# Changing a minibinder against a DUF4258 protein

The target is a DUF4258 domain-containing protein from Pseudomonadota.

Target sequence: MFCRRFERQVHVTRHARERMLERNISEAQLVELLETGDTRFKDDTRLWIAKAFPKRTDNLVCAAVVLEDLLVVKTVMHHFDWEAMP

Starting binder: NKKLLKQYKKLLKSALKIVKKKNKNIYKKLKKLLKKMGLKDEQYYSAVLFVIDIAMKGKKATTDDIVDLFYFYFPDYEDEEDFDFDLQ

A model of the two together, with the target as the first chain:
């Protein structure tokens, strides 16, 4: 899995995969999220990437990621709201 | 740097007070988690960010938020097979 936006191979952690399964988020949806979602940086390497998906009813889906040699997806959240996050 | 560590400890305490004010149930679970972790000095910066993010969710914060943000801010725990959160 490769992300063109950040020029990195994508690594999905065990926890992030568990959340994707629990929340019915496919790898295709994750790729679309990473490539097209709105970003918010916490620091130089840690960021949130979020967007709405038309067929979902849980507001925004958000990936919490770290930019290392890989794009590391630490978790995937849903019912996400930018205004509840700094 | 001991000066920075002291500042992070103060910030963590302040952020925890905000969580307590906004969401006492989540505060109790968060304090239990932080006590179980036994924060190392190098973890306090990440702990501040972790608690602030939970505080900003306020009344809407959930235990899933605690678990999600925990794995985001504390990479050392990725190698553990199952961390027991005990957040029931």
């Amino acid at each position: 899995m490769f992300c063109r936006r950040f020029e990195r191979q994508v690594h999905v952690t065990r926890h992030a995969r568990e959340r994707m399964l629990e929340r019915n988020i496919s790898e295709a949806q994750l790729v679309e999220l990473l490539e097209t979602g709105d970003t918010r940086f916490k620091d130089d390497t840690r960021l949130w990437i979020a967007k709405a998906f038309p067929k979902r009813t849980d507001n925004l889906v958000c990936a919490a990621v770290v930019l290392e040699d890989l794009l590391v997806v630490k978790t995937v959240m849903h019912h996400f709201d930018w205004e509840a996050m700094p | 740097n001991k000066k920075l560590l002291k500042q992070y400890k103060k910030l963590l305490k302040s952020a925890l007070k905000i969580v307590k004010k906004k969401n006492k149930n989540i505060y109790k679970k968060l304090k239990k988690l932080l006590k179980k972790m036994g924060l190392k000095d190098e973890q306090y910066y990440s702990a501040v960010l972790f608690v602030i993010d939970i505080a900003m969710k306020g009344k809407k914060a959930t235990t899933d938020d605690i678990v999600d943000l925990f794995y985001f801010y504390f990479p050392d725990y990725e190698d553990e097979e199952d961390f027991d959160f005990d957040l029931q």

All structures and binding effects here are computed rather than measured, and may be mistaken.

## 1. S46->N and K57->M

On binder helix 3, S46 hydrogen-bonds to target R46, and K57 rests against target M85. After both changes, the binder is predicted to hold on more tightly than the starting design does.

Both contacts persist. Uncharged methionine may suit the greasy target M85 better than lysine, but either change could be responsible. This mutant becomes the running best.

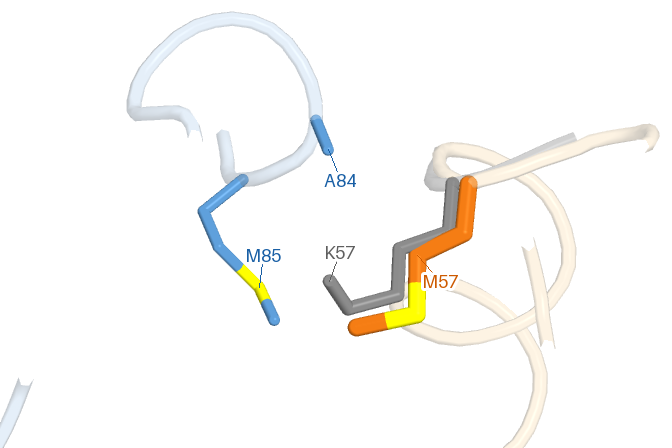
K57->M near target A84 and M85, with the old side chain gray, the new one orange and target residues blue. These views use one predicted model apiece and draw its polar contacts as dashes; a bond that most other predictions lack is treated as absent in the text.

## 2. N46->S and F72->E

Binder N46 hydrogen-bonds to target R46, while F72, on helix 4, nestles among target R46, W48, A64 and K74. The pair appears to impair predicted binding severely.

No reliable bound arrangement emerges. Serine was tolerated at the start, so the likelier problem is a charge replacing a ring on a largely nonpolar patch.

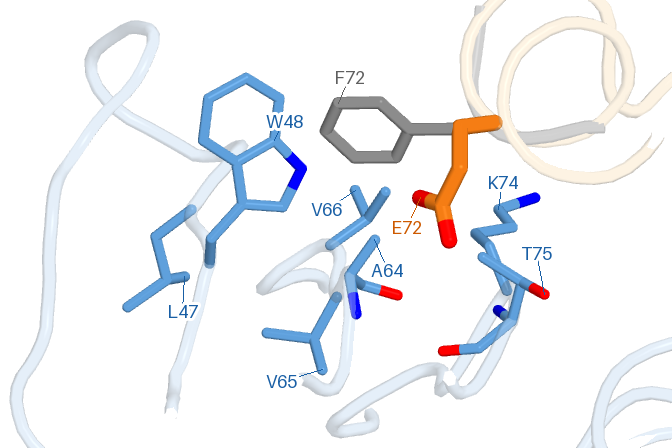
F72->E overlaid on the earlier pose, near target W48, A64 and K74.

## 3. D68->E and E81->Y

Binder D68, on helix 4, hydrogen-bonds to target H15 and T75 and forms salt bridges with target R19 and R23. E81, on helix 5, pairs with target R14. I read the prediction as a large loss for binding.

The mutant cannot be placed with confidence. Glutamate's extra carbon may upset a closely fitted polar network, though removing the charge at 81 could also matter.

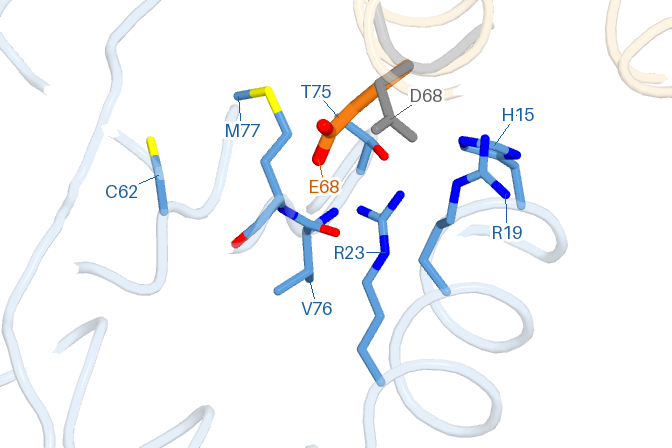
D68->E overlaid on the earlier pose, near target H15, R19, R23 and T75.

## 4. V67->E and L69->I

On helix 4, V67 grazes target H15 and R19, and L69 grazes target M77 and M85. With both changes tried, binding drops, per the model.

E67 gains a salt bridge to target R19, I69 only brushes target W48 and M77, and binder M57 leaves target M85. Poorer packing may outweigh the new charge pair.

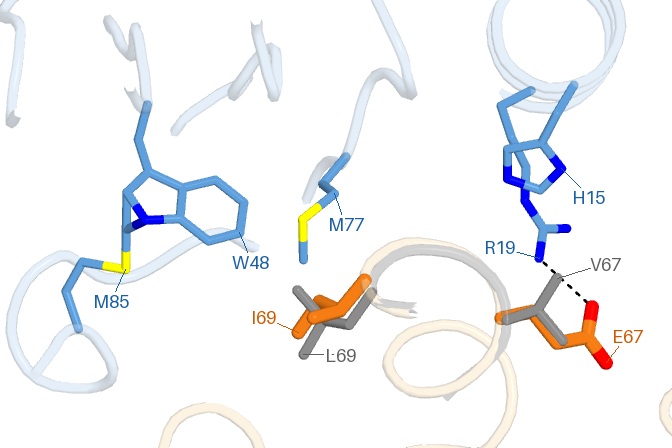
L69->I and V67->E near target H15, R19, W48, M77 and M85.

## 5. M56->G and P75->I

M56, on helix 3, lies against target P86, and the binder's loop residue P75 just reaches target K74. After these changes, the modelled grip is tighter than the running best's.

G56 skims target A84, and binder I52 now meets target P86. Binder Y71, F72 and I75 gain backbone hydrogen bonds with target K74, which loses its salt bridge to binder E78. Binder D53 leaves target W48. Removing proline may free the backbone to engage the lysine, although neither change is tested alone. Both carry forward.

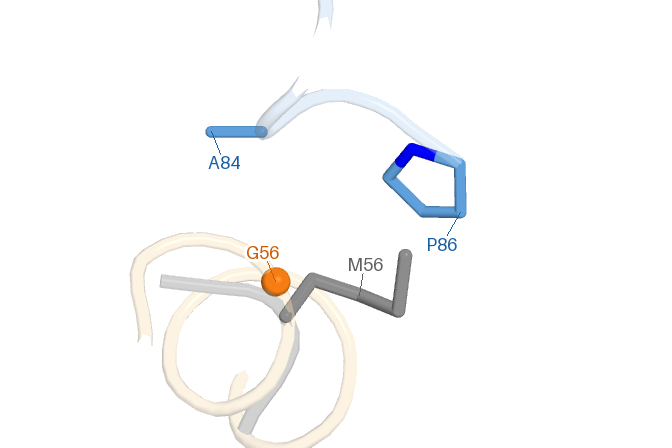
M56->G near target A84 and P86.

## 6. E42->S and Y77->P

Binder E42, on helix 3, has no lasting target contact, while Y77, on helix 5, covers target H11 and V72. The changes appear to have little effect on predicted binding, and neither is kept.

P77 retains only target V72, and binder E80 leaves target T13, suggesting that this edge tolerates some lost packing.

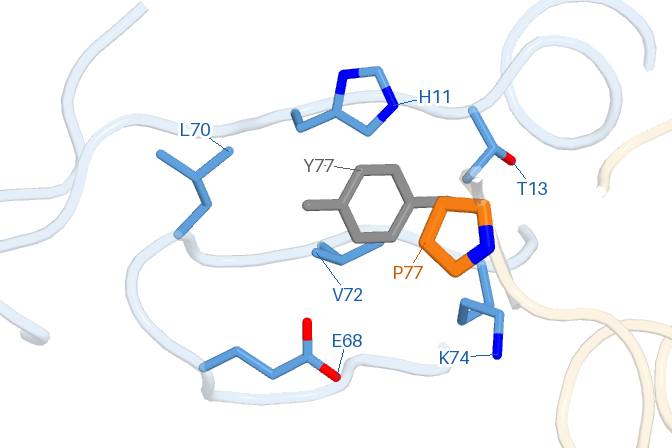
Y77->P near target H11, T13, V72 and K74.

## 7. T63->K and V67->I

On helix 4, T63 has no consistent partner, and V67 lightly touches target H15 and R19. As I see it, the pair is a non-event for computed binding.

Both new side chains behave like the old ones. Binder Y71 loses its backbone hydrogen bond with target K74, apparently at little cost.

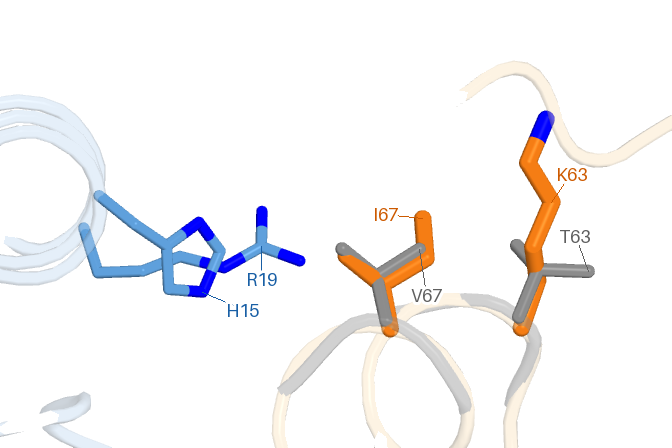
V67->I and T63->K with target H15 and R19.

## 8. S14->E and E42->S

Neither binder S14, on helix 1, nor E42, on helix 3, steadily touches the target. On trying both changes, modelled binding holds steady.

The replacements also stay clear of the target, which probably explains the result. Elsewhere, binder Y73 meets target K42, and binder Y71 again loses its backbone bond.

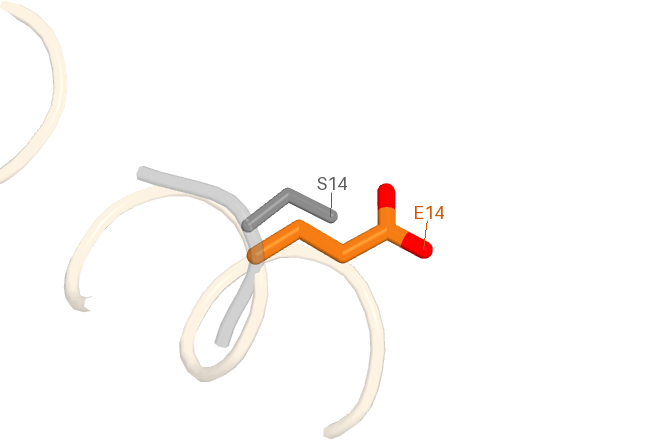
S14->E, with no target residue near enough to draw.

## 9. V67->I and F72->L

Binder V67 skims target H15 and R19, while F72 sits against target R46, W48, A64 and K74. After the changes, the binder is expected to hold on more loosely than the running best does.

L72 loses target R46 but keeps the rest. Binder I52 and D68 lose some packing, though binder D82 pairs with target R14. Since V67->I was tolerated in mutant 7, I suspect leucine fills the patch less well than a broad, flat ring.

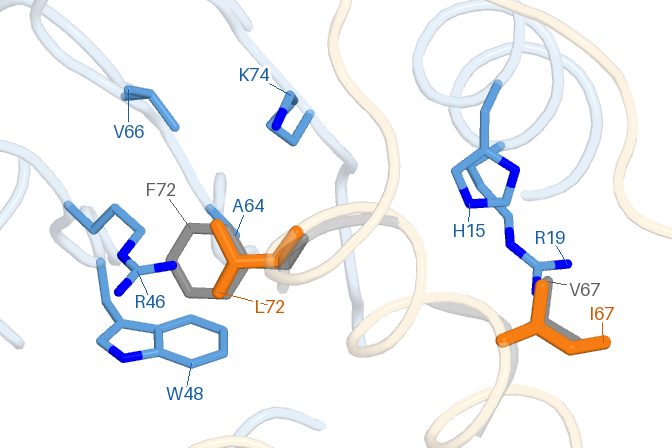
F72->L and V67->I near target H15, R19, R46, W48, A64 and K74.

## 10. D68->H and Y73->W

On helix 4, D68 links target H15, R19, R23 and T75, and Y73 leans on target R46. These changes appear to impair modelled binding greatly.

There is no trustworthy pose to inspect. Histidine would forfeit the negative charge facing the arginines, and tryptophan might crowd its neighbours, but their effects cannot be separated.

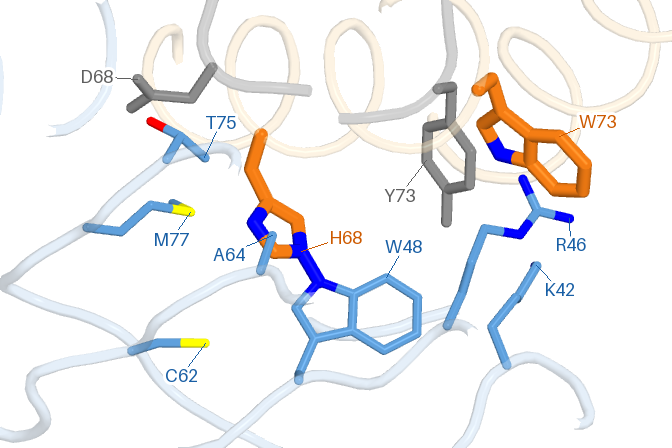
D68->H and Y73->W with target K42, R46, W48, T75 and M77.

## 11. I52->A and I75->M

I52, on helix 3, contacts target P86, and binder loop residue I75 has a backbone hydrogen bond with target K74. To my eye, predicted binding is essentially unchanged.

A52 scarcely reaches target P86. M75 keeps its bond, plausibly because backbone atoms make it, while binder Y71 and F72 lose theirs.

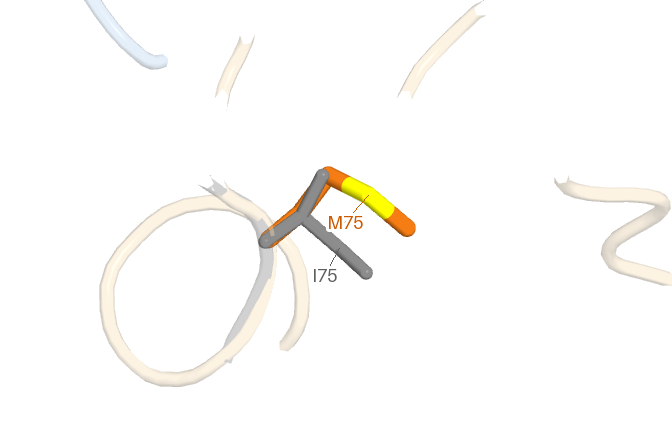
I75->M, with no target residue within drawing range.

## 12. V67->Q and Y71->H

On helix 4, V67 brushes target H15 and R19, while Y71 rests on target H15 and bonds through its backbone to target K74. With these changes tried, binding stays level, per the model.

Q67 hydrogen-bonds to target R19, and H71 still covers target H15, but binder residues 71 and 72 lose their backbone bonds. Gains and losses may cancel.

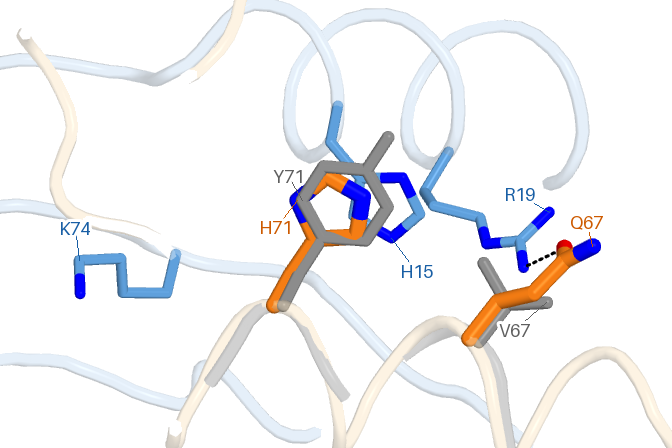
Y71->H and V67->Q near target H15, R19 and K74.

## 13. Y73->E and Y77->L

Binder Y73 lies along target R46, and Y77 covers target H11 and V72. After both rings are replaced, the predicted hold is far looser than the running best's.

E73 gains a salt bridge to target K42 and a backbone bond with target R46, while binder D53 and N46 lose those respective partners. L77 makes only glancing contacts. Because position 77 tolerated proline, I suspect glutamate disrupts existing pairings, though leucine may contribute.

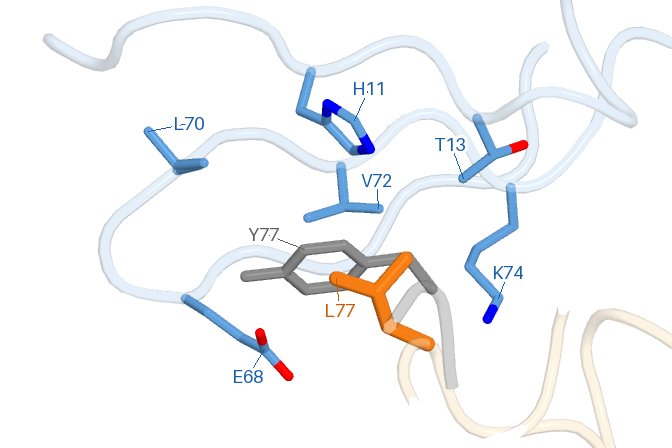
Y77->L near target H11, T13, V72 and K74.

## 14. G56->F and E80->H

Binder G56 grazes target A84. E80, on helix 5, lies against target T13, R14 and H15, hydrogen-bonding to the backbone of the latter two. The pair appears to leave computed binding about the same.

F56 spreads over target A84, M85 and P86, while H80 has only a backbone bond with target R14. The added packing, and a new salt bridge from binder D82 to target R14, may offset the loss.

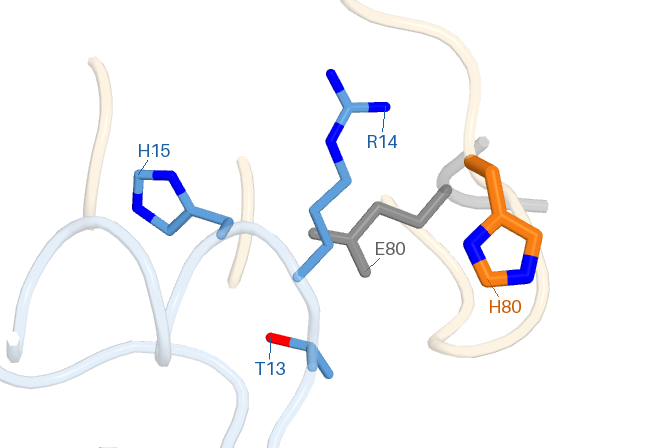
E80->H near target T13, R14 and H15.

## 15. D53->Y and E80->Q

D53, on helix 3, pairs with target K42 and touches target M85, while binder E80 holds the backbone of target R14 and H15. I take the changes as a heavy predicted loss.

The binder shifts. Y53 meets target A84, Q80 disengages, and binder D68 loses its salt bridge to target R19. Binder D64 also approaches the like-charged target E22. Either removed acid may have helped position the binder.

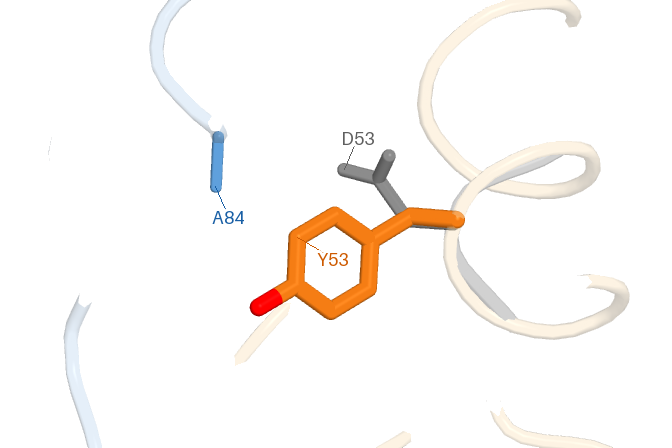
D53->Y near target A84, with the old binder overlaid on the new pose.

## 16. V67->I and Y77->P

Binder V67 just reaches target H15 and R19, and Y77 rests on target H11 and V72. Tried together, the changes leave modelled binding steady.

I67 remains peripheral, P77 touches target V72 and K74, and binder K60 pairs with target D81. Both changes were tolerated earlier, suggesting some freedom at these sites.

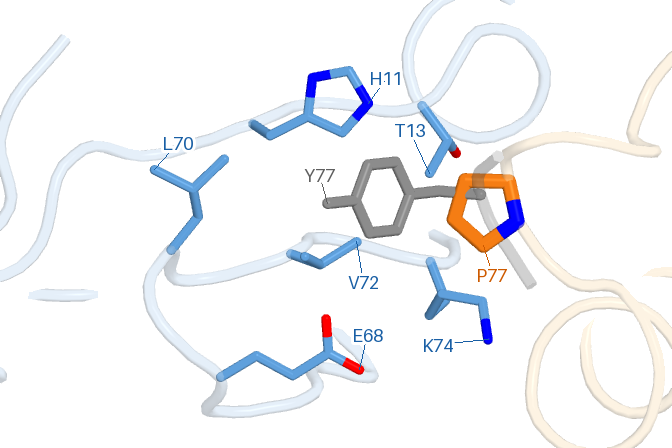
Y77->P with target H11, V72 and K74.

## 17. D64->F and L69->G

On helix 4, D64 forms salt bridges with target R19 and R23, and L69 sits against target W48. After these changes, the binder is predicted to hold on much more loosely than the running best does.

F64 touches target R19 without pairing charges, and G69 loses contact. Lost attraction, lost packing and glycine's tendency to loosen helices are all plausible causes.

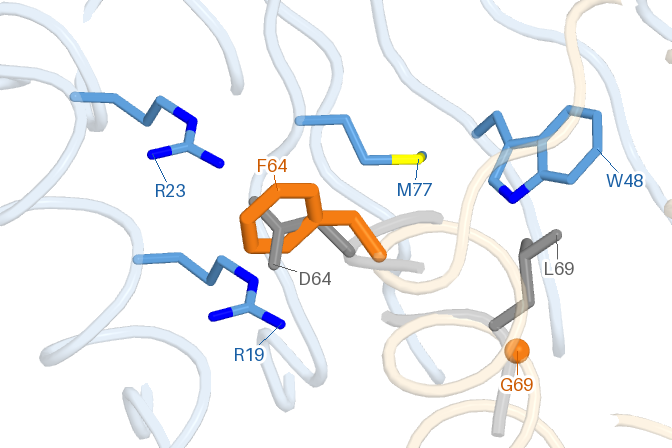
D64->F and L69->G near target R19, R23, W48 and M77.

## What this target wants

The best design is mutant 5, carrying S46->N, M56->G, K57->M and P75->I, with predicted binding far better than at the start.

Final binder: NKKLLKQYKKLLKSALKIVKKKNKNIYKKLKKLLKKMGLKDEQYYNAVLFVIDIAGMGKKATTDDIVDLFYFYFIDYEDEEDFDFDLQ

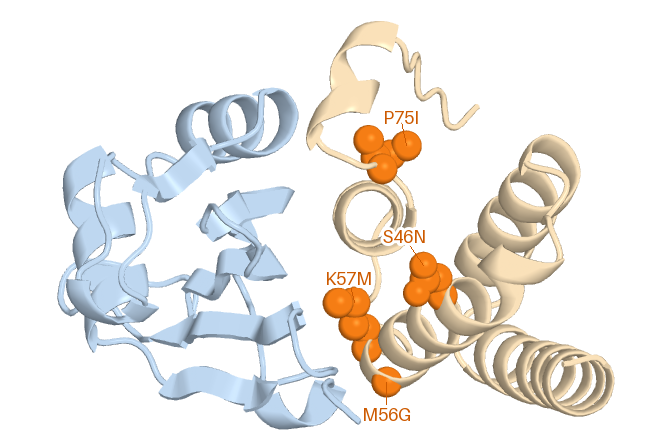
The final complex, with the target pale blue, the binder pale orange and side chains that differ from the start as orange spheres.

The predictions favor a helix 4 that offers aspartates at 64 and 68 to target R19 and R23, and phenylalanine at 72 to the patch around target W48, flanked by binder L69 and Y73. Around this core, they favor binder N46 hydrogen-bonding to target R46, an acid at 53 facing target K42, and a loop backbone at 75 able to reach target K74. Binder positions 14, 42, 63, 67, 71 and 77 tolerate at least some substitution.

Because the changes come in pairs, these assignments are inferences. The predictions argue against removing or lengthening the central acids, putting charge at 72 or 73, shrinking the side chain at 69 or 72, and adding a salt bridge at the expense of existing contacts.